Scientist: The target is an HTH arsR-type domain-containing protein: MSNAQDVLFKTLADPTRRAIFERLCRSGEQTVGALTAQAGISQPAVSKHLGVLKQAGLVRDRHEGRQTHYSAQPRALAPLLDWTGRMAGFWEKRFDDLENLLKRMDQ

The starting nanobody is: EVQLVESGGGLVQAGGSLRLSCAASGSTSNILFVGWYRQAPGKQRVVVASILMNILTGYSNSVKGRFTISRDNAKNTVYLQMNSLKPEDTAVYYCWLMDFNGKSYWGQGTQVTVSS

In silico complex, binder last:
Amino acid sequence: MSNAQDVLFKTLADPTRRAIFERLCRSGEQTVGALTAQAGISQPAVSKHLGVLKQAGLVRDRHEGRQTHYSAQPRALAPLLDWTGRMAGFWEKRFDDLENLLKRMDQ
Amino acid sequence: EVQLVESGGGLVQAGGSLRLSCAASGSTSNILFVGWYRQAPGKQRVVVASILMNILTGYSNSVKGRFTISRDNAKNTVYLQMNSLKPEDTAVYYCWLMDFNGKSYWGQGTQVTVSS
Repeated sequence: MSNAQDVLFKTLADPTRRAIFERLCRSGEQTVGALTAQAGISQPAVSKHLGVLKQAGLVRDRHEGRQTHYSAQPRALAPLLDWTGRMAGFWEKRFDDLENLLKRMDQ
Repeated sequence: EVQLVESGGGLVQAGGSLRLSCAASGSTSNILFVGWYRQAPGKQRVVVASILMNILTGYSNSVKGRFTISRDNAKNTVYLQMNSLKPEDTAVYYCWLMDFNGKSYWGQGTQVTVSS
């Protein structure tokens, strides 16, 4: 497992952090407040998870006044998709399918 | 530990449809991938369709537009809707799951046979 794959895997292993990332993928850009309303944890804890996600490249932030908005960067998952292709062995014959999957994630 | 049980295979005429089901039991809150693979006689097991993190789906080129993967989280069940079936879709279909610890789990497979 490469360093990039390892970082992504460890970052997404935390169930709370994973749920925050999944919310951003499904719902688009959200404020920290909006994410906190649904998280079941404190706003400082949500912000810490977002910081870890940002360091891993899975989200980006945008500041607007006092609010910080976060959005997912699904293309950052590419090392995980590539890794599972090698692990399954079967993905090697489907590299073009994997690439098309990544392109569909951007739409 | 995760256990996977496939169902829904069978014999169908070309152009027909089948829906495969894969029930997952055990510790299923930590899932990275779920998917379907198939193996024709004498061939390697190859990917058909997969879901990453309940968010993103992918399909092999040979099944795009004909097959649809979906998941019911409440039932811990993944489905493969197979439409416009062709004889070349004949294979044993395997449910596959990979958790965030990197461990893969496989079902025992269900036979799909598509006749001319």

Colleague: The structures and binding changes we discuss are all computed predictions, not measurements.

Scientist: Numbering sequentially along each chain, is F100K in the binder's CDR3 tolerated without loss of predicted affinity?

Colleague: No, predicted affinity is lost. An aromatic ring gives way to a flexible, positively charged side chain. Neither the starting design nor this mutant has a reliable modelled position on the target, so I can't trace the loss to a contact.

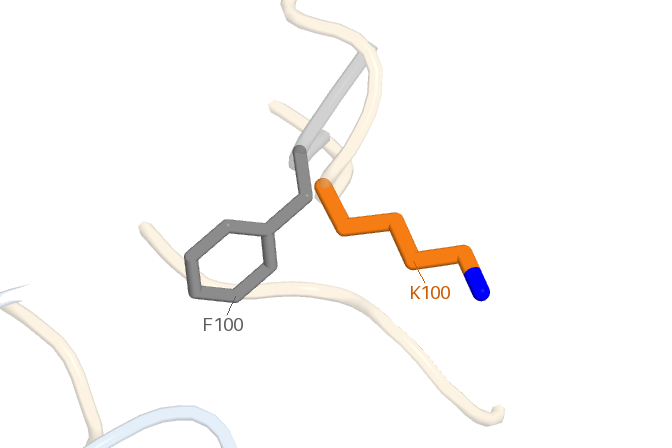
F100K with the old binder laid onto the new pose, in a scheme of gray for the old side chain, orange for the new and blue for target residues, though none is close enough to draw here. The close-ups each come from a single predicted structure, whose polar contacts are dashed; the text goes by what most predictions agree on, which may be fewer bonds.

Scientist: How does predicted affinity change with F100L?

Colleague: It falls. Leucine keeps the position hydrophobic but lacks the broad, flat ring. The placement is still uncertain, so I can only infer that hydrophobicity alone may not replace Phe100.

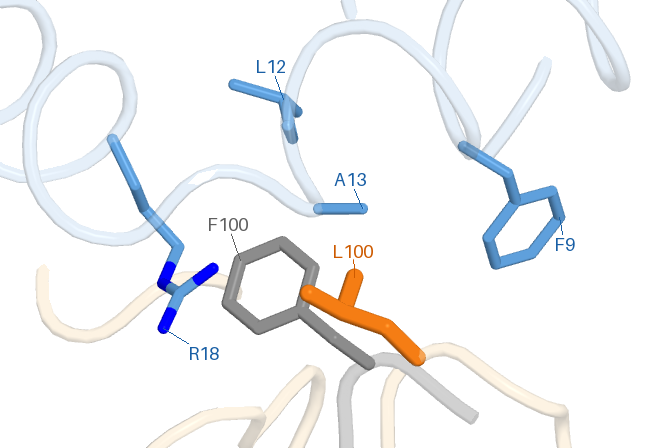
F100L beside the target's Phe9, Leu12, Ala13 and Arg18.

Scientist: Is the mutant combining L52K and N54L in CDR2 with F100L a stronger binder than the running best?

Colleague: No, it is predicted to be weaker than the starting design. CDR2 gains a charge at one position and a hydrophobic side chain at another, with no dependable pose emerging. F100L is already unfavorable alone, so this says little about the other two.

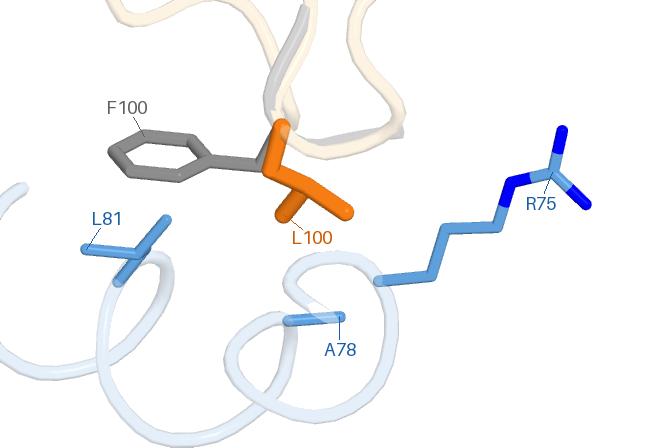
F100L in the triple mutant, with the old binder laid onto the new pose, near the target's Arg75, Ala78 and Leu81.

Scientist: How would you rate F33D, in CDR1, for binding?

Colleague: Harmful, most likely, going by the prediction. A large nonpolar ring becomes a short acid, which is costly to bury without a partner. The docking is too uncertain to say whether that happens here.

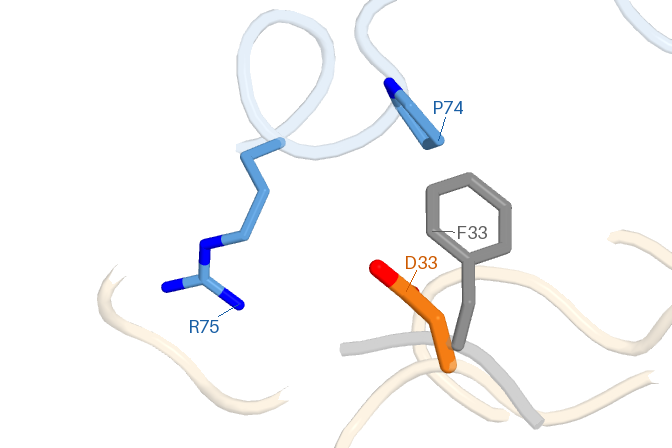
F33D, with the old binder laid onto the new pose, near the target's Pro74 and Arg75.

Scientist: Is F33R an improvement or a regression?

Colleague: A predicted regression, again without a trustworthy pose. Both a short acid and a long base fare worse than Phe33, which suggests that charge of either sign suits this position poorly.

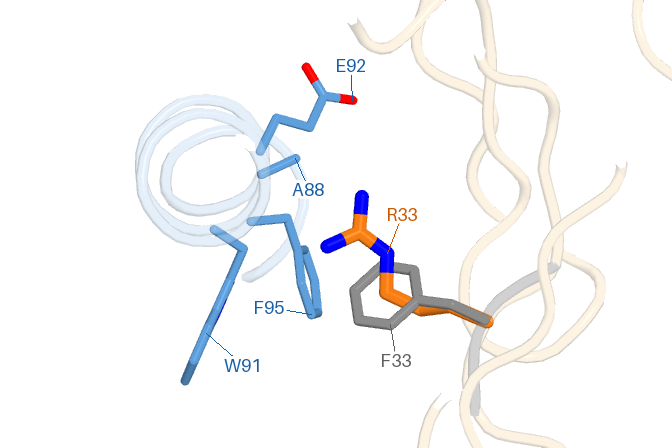
F33R, with the old binder laid onto the new pose, near the target's Ala88, Trp91, Glu92 and Phe95.

Scientist: Is L32D, next door in CDR1, tolerated?

Colleague: No, it costs predicted affinity. Aspartate branches much like leucine but carries a charge and prefers water. Losing nonpolar surface may matter, though there are no reliable contacts to check.

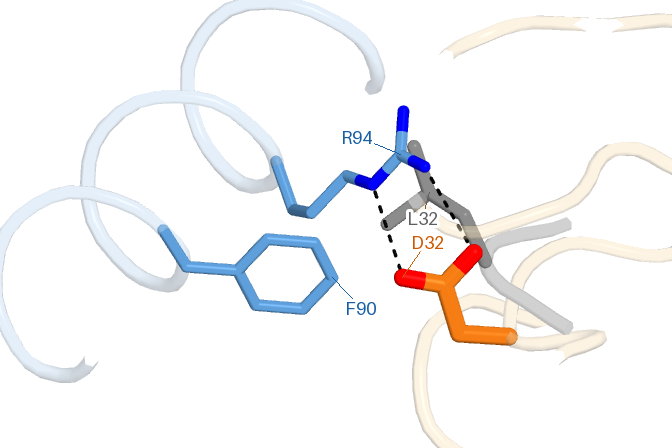
L32D, with the old binder laid onto the new pose, near the target's Phe90 and Arg94.

Scientist: What does F100Q do to predicted affinity?

Colleague: It goes down. Glutamine is polar but neutral, so added charge can't be the whole problem at this position. The binder's placement remains unresolved.

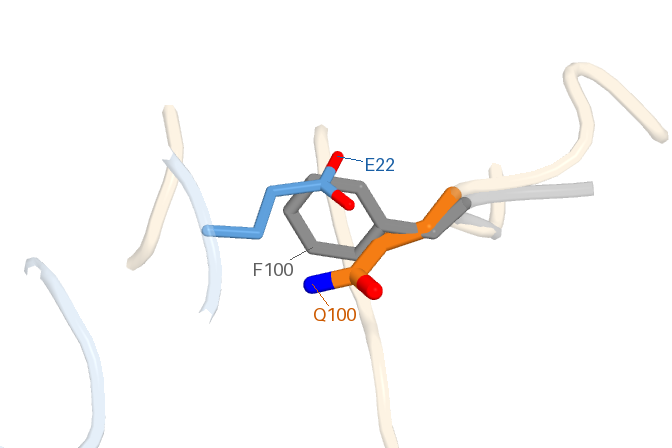
F100Q, with the old binder laid onto the new pose, near the target's Glu22.

Scientist: Does combining L32E, L56H and F100Y make a stronger binder than the running best?

Colleague: No, a weaker one in the prediction. Leucines in CDR1 and CDR2 turn polar, while the CDR3 ring gains a hydroxyl. With simultaneous mutations and no settled pose, I can't single out a cause.

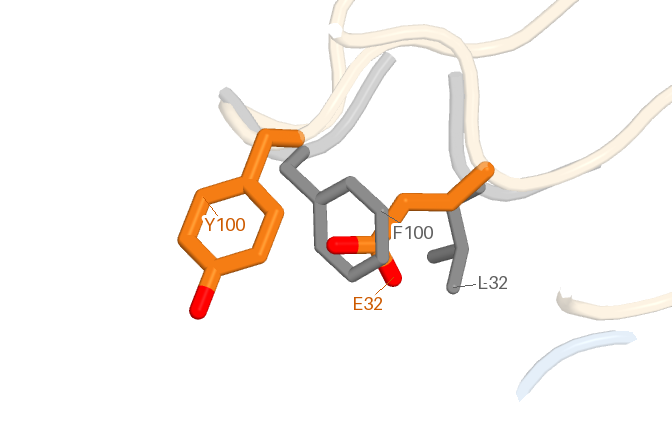
F100Y and L32E, with the old binder laid onto the new pose and no target residue close enough to draw.

Scientist: How do you rate L56Y on its own?

Colleague: Most likely harmful to predicted binding. Tyrosine puts a bulkier, more rigid side chain with a polar tip into CDR2. The pose is too doubtful to tell whether size or polarity matters.

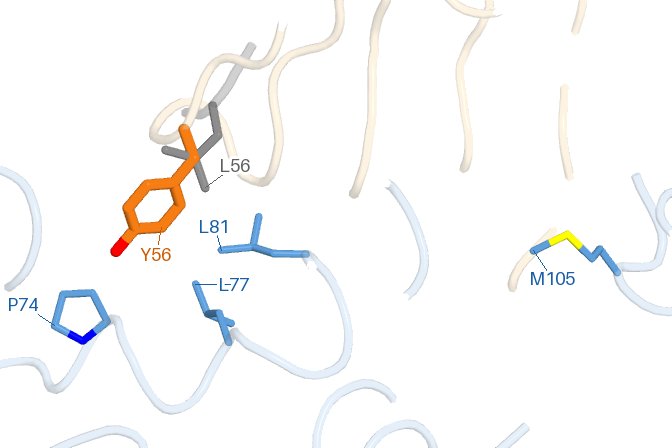
L56Y beside the target's Pro74, Leu77, Leu81 and Met105.

Scientist: Is F100D a step forward or back?

Colleague: A step back, as modelled, and still with no firm placement. Lysine, leucine, glutamine and aspartate all trail Phe100, so I infer that its large aromatic surface is useful. The starting design remains the running best.

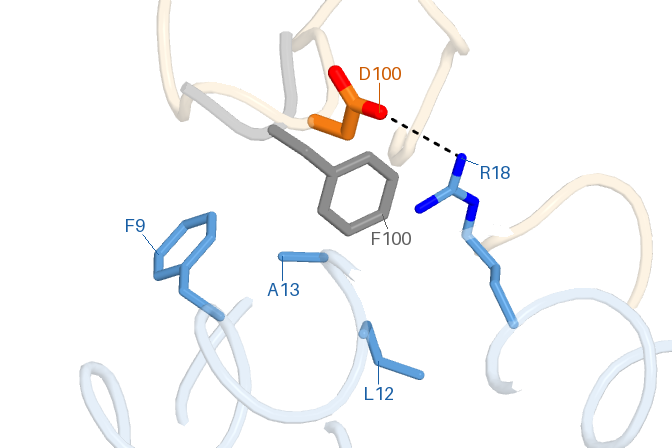
F100D beside the target's Phe9, Leu12, Ala13 and Arg18.

Scientist: Is G102K, in CDR3, tolerated without loss of affinity?

Colleague: Yes, and predicted affinity even improves. The binder now adopts a credible pose, with Lys102 resting against the target's Phe9. Lysine's hydrocarbon stem can lie on a ring while its charged tip stays in water, and replacing glycine may also steady the loop. Either could contribute. G102K is carried forward in the new running best.

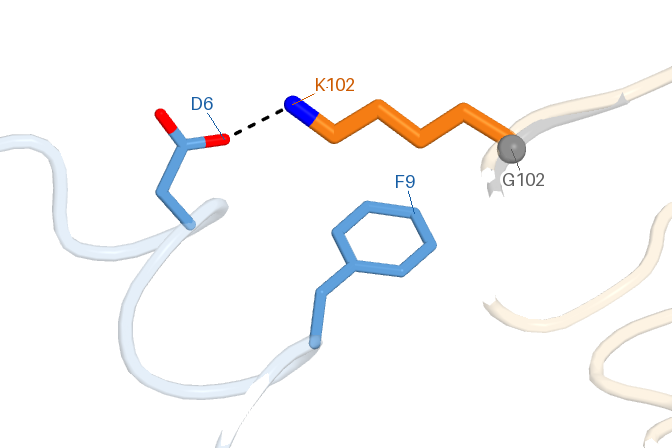
G102K, with the old binder laid onto the new pose, near the target's Asp6 and Phe9.

Scientist: What happens to predicted affinity with S50T, N54Y and I55F together in CDR2?

Colleague: It falls, and the pose moves. Ser50 lies against the target's Trp91, whereas Thr50 finds no consistent partner. Asn54 has none either, and Tyr54 only grazes the target's Glu22. Ile55 sits against the target's Phe21, Glu22 and Cys25, while Phe55 keeps only the latter two. The extra bulk seems to buy little packing, but no single mutation can be blamed.

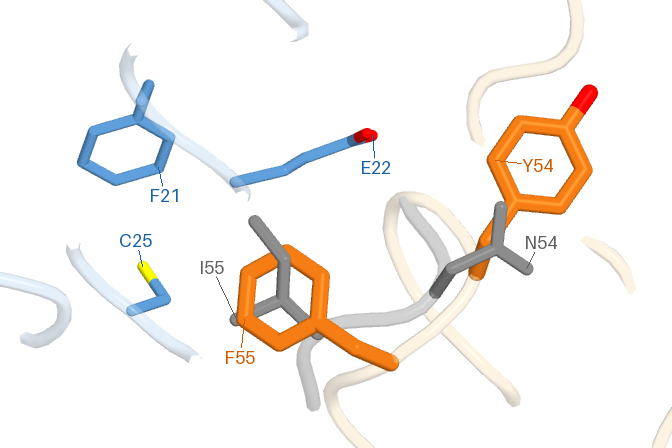
I55F and N54Y, with the old binder laid onto the new pose, near the target's Phe21, Glu22 and Cys25.

Scientist: Is the L56M mutant stronger than the running best?

Colleague: No, it is predicted to be about equivalent. Leu56 contacts the target's Leu81, Trp91 and Phe95, and Met56 trades Phe95 for Leu98. Elsewhere, the binder's Met53 gains the target's Phe21, while the binder's Leu52 loses the target's Leu77. These look like offsetting exchanges, plausible for a swap between similarly sized hydrophobic residues. Leu56 stays.

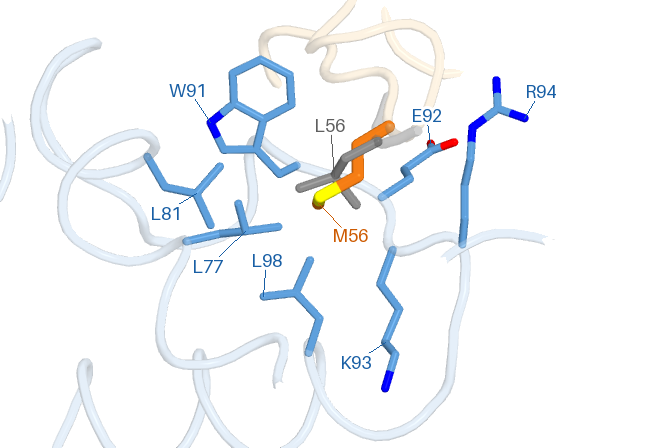
L56M beside target residues including Leu77, Leu81, Trp91 and Leu98.

Scientist: How would you rate F33I in CDR1 together with I55V and G58A in CDR2?

Colleague: Most likely beneficial, with a large predicted gain. The binder repositions. Phe33 contacts the target's Trp83, Thr84 and Trp91, while Ile33 keeps just Thr84. Val55 holds on to the target's Cys25 and exchanges Phe21 and Glu22 for Leu77. Gly58 brushes the target's Phe90 and Trp91, and Ala58 brushes Leu81 instead. Meanwhile, the binder's Leu32 gains the target's Leu80 and Thr84, and its framework Tyr37 gains Ala88.

Smaller hydrophobic side chains at 33 and 55 may let their neighbors settle against the helical surface, but the credit belongs to the set. All three mutations enter the running best.

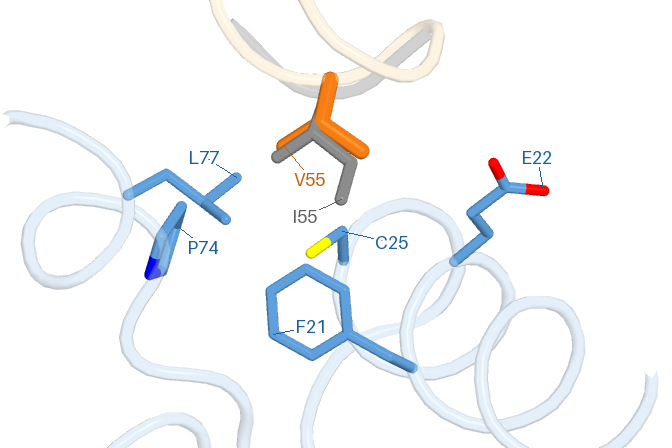
I55V in the triple mutant, with the old binder laid onto the new pose, near the target's Phe21, Glu22, Cys25, Pro74 and Leu77.

Scientist: Is S29E with I33T and V55F an improvement or a regression?

Colleague: A large predicted regression. In CDR1, Ser29 only skims the target's Arg18, whereas Glu29 makes a backbone hydrogen bond to it. However, the more polar Thr33 loses Ile33's contact with the target's Thr84, and Phe55 trades the target's Leu77 for Glu22 while keeping Cys25. As the pose changes, the binder's Leu52 also loses Leu77 and its Trp96 loses Thr84. I infer that the hydrogen bond can't make up for the lost packing, though the mutations aren't separable.

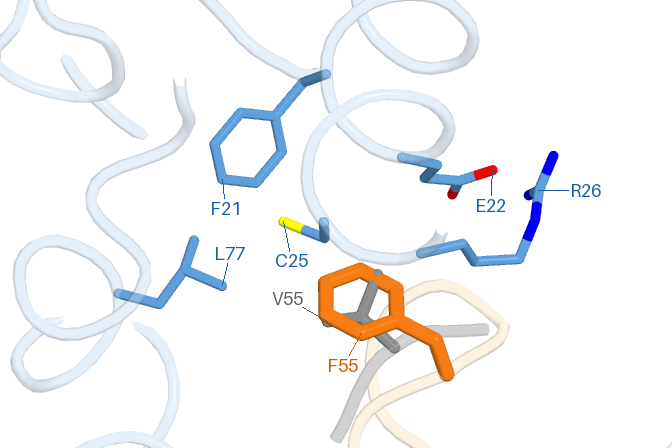
V55F in the triple mutant, with the old binder laid onto the new pose, near the target's Phe21, Glu22, Cys25, Arg26 and Leu77.

Scientist: Can the binder tolerate L32F?

Colleague: No, predicted affinity drops. Leu32 nestles against the target's Phe9, Leu80 and Thr84. Phe32 keeps these and adds Trp83, so the contacts alone don't explain the loss. The pose shifts, perhaps to accommodate the ring. Given the aspartate result too, this position seems to prefer a medium-sized nonpolar side chain.

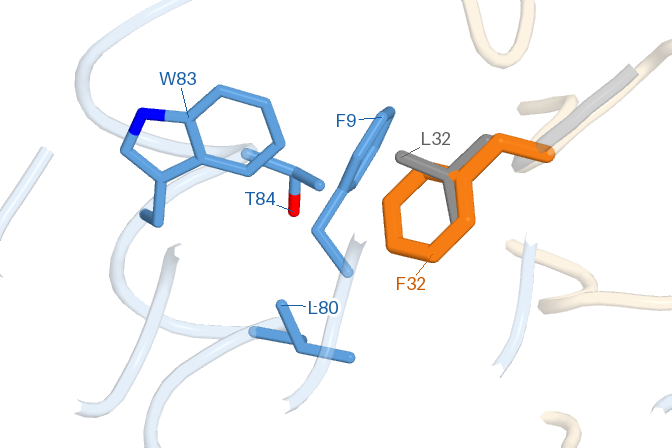
L32F, with the old binder laid onto the new pose, among the target's Phe9, Leu80, Trp83 and Thr84.

Scientist: Describe the change in predicted affinity from M53D, in CDR2.

Colleague: It falls sharply. Met53 lies against the target's Leu12 and Arg18, while Asp53 makes no lasting contact, not even a salt bridge to that arginine. The binder shifts: its Asn30 loses a hydrogen bond to Arg18, its Leu32 loses the target's Thr84, and its Val55 loses Leu77. A short acid probably fits this largely nonpolar patch poorly enough to disturb both loops.

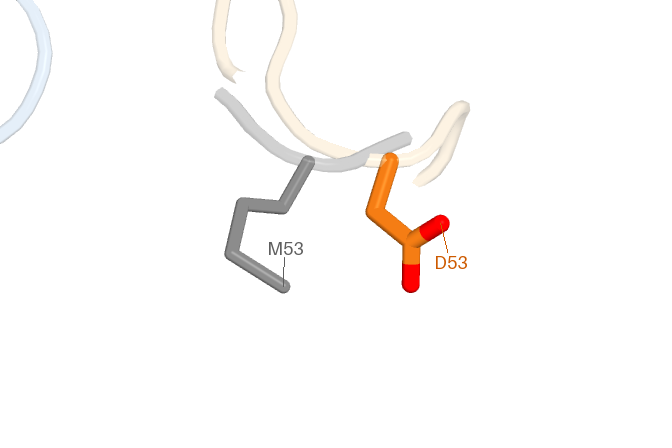
M53D, with the old binder laid onto the new pose and no target residue close enough to draw.

Scientist: Is the M53V mutant a stronger binder than the running best?

Colleague: Yes, it is predicted to be stronger. Val53 gives up methionine's contacts with the target's Leu12 and Arg18 and meets Leu77 instead. In the adjusted pose, the binder's Val55 leaves Leu77 and picks up Glu22. Since aspartate and valine both lose the old contacts, the difference probably lies in valine offering a compact hydrophobic surface to another partner. M53V is kept.

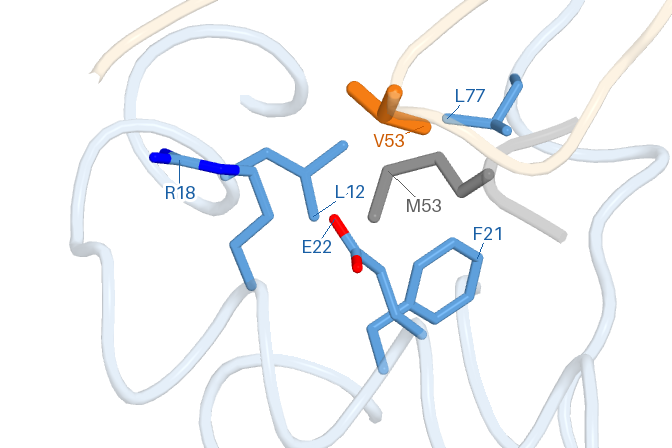
M53V beside the target's Leu12, Arg18, Phe21, Glu22 and Leu77.

Scientist: Which design is best overall?

Colleague: The one carrying F33I, M53V, I55V, G58A and G102K. It has a confidently modelled interface and is predicted to bind far better than the start. Its sequence is: EVQLVESGGGLVQAGGSLRLSCAASGSTSNILIVGWYRQAPGKQRVVVASILVNVLTAYSNSVKGRFTISRDNAKNTVYLQMNSLKPEDTAVYYCWLMDFNKKSYWGQGTQVTVSS

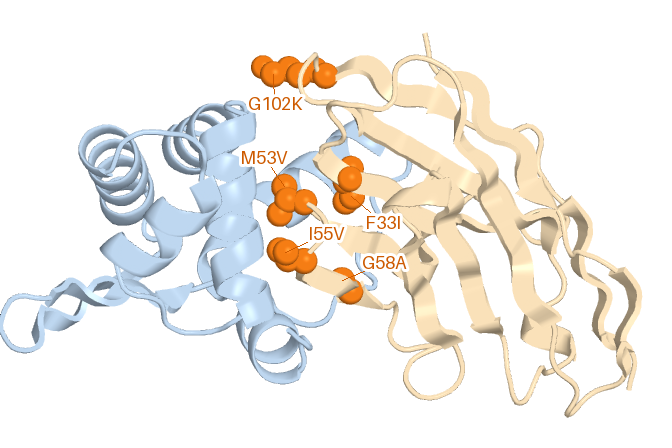
The whole final complex, with the target pale blue, the binder pale orange and the side chains that differ from the start as orange spheres.

Scientist: So what does this target want from a binder?

Colleague: The predictions favor a mostly hydrophobic surface fitted against its helices. In CDR1, that means aliphatic side chains: Leu32 on the target's Phe9, Leu80 and Thr84, and Ile33 on Thr84. Asn30 adds a hydrogen bond to the target's Arg18. In CDR2, Leu52, Val53 and Leu56 gather around the target's Leu77, with Leu52 also reaching Leu80 and Leu81, while little Val55 meets Glu22 and Cys25.

CDR3 supplies larger side chains. The favored ring of Phe100 covers the target's Phe9, Leu12, Ala13 and Arg18, and Lys102's long chain lies against Phe9 and Trp83. Trp96 contacts the target's Thr84 and Ala88, and Met98 contacts Trp83 and Met87. Framework Tyr37 and Trp106 also meet Ala88, with Tyr37 reaching Phe90. Those last four binder residues are never varied, so their preferences are untested.

The predictions argue against charge at binder positions 32, 33, 53 and 100, and against rings at 32 and 56. Phenylalanine at 55 is also suspect, though it appears only in combinations. At 32, 33, 53 and 55, they favor compact nonpolar side chains that appear to leave their neighbors room to pack.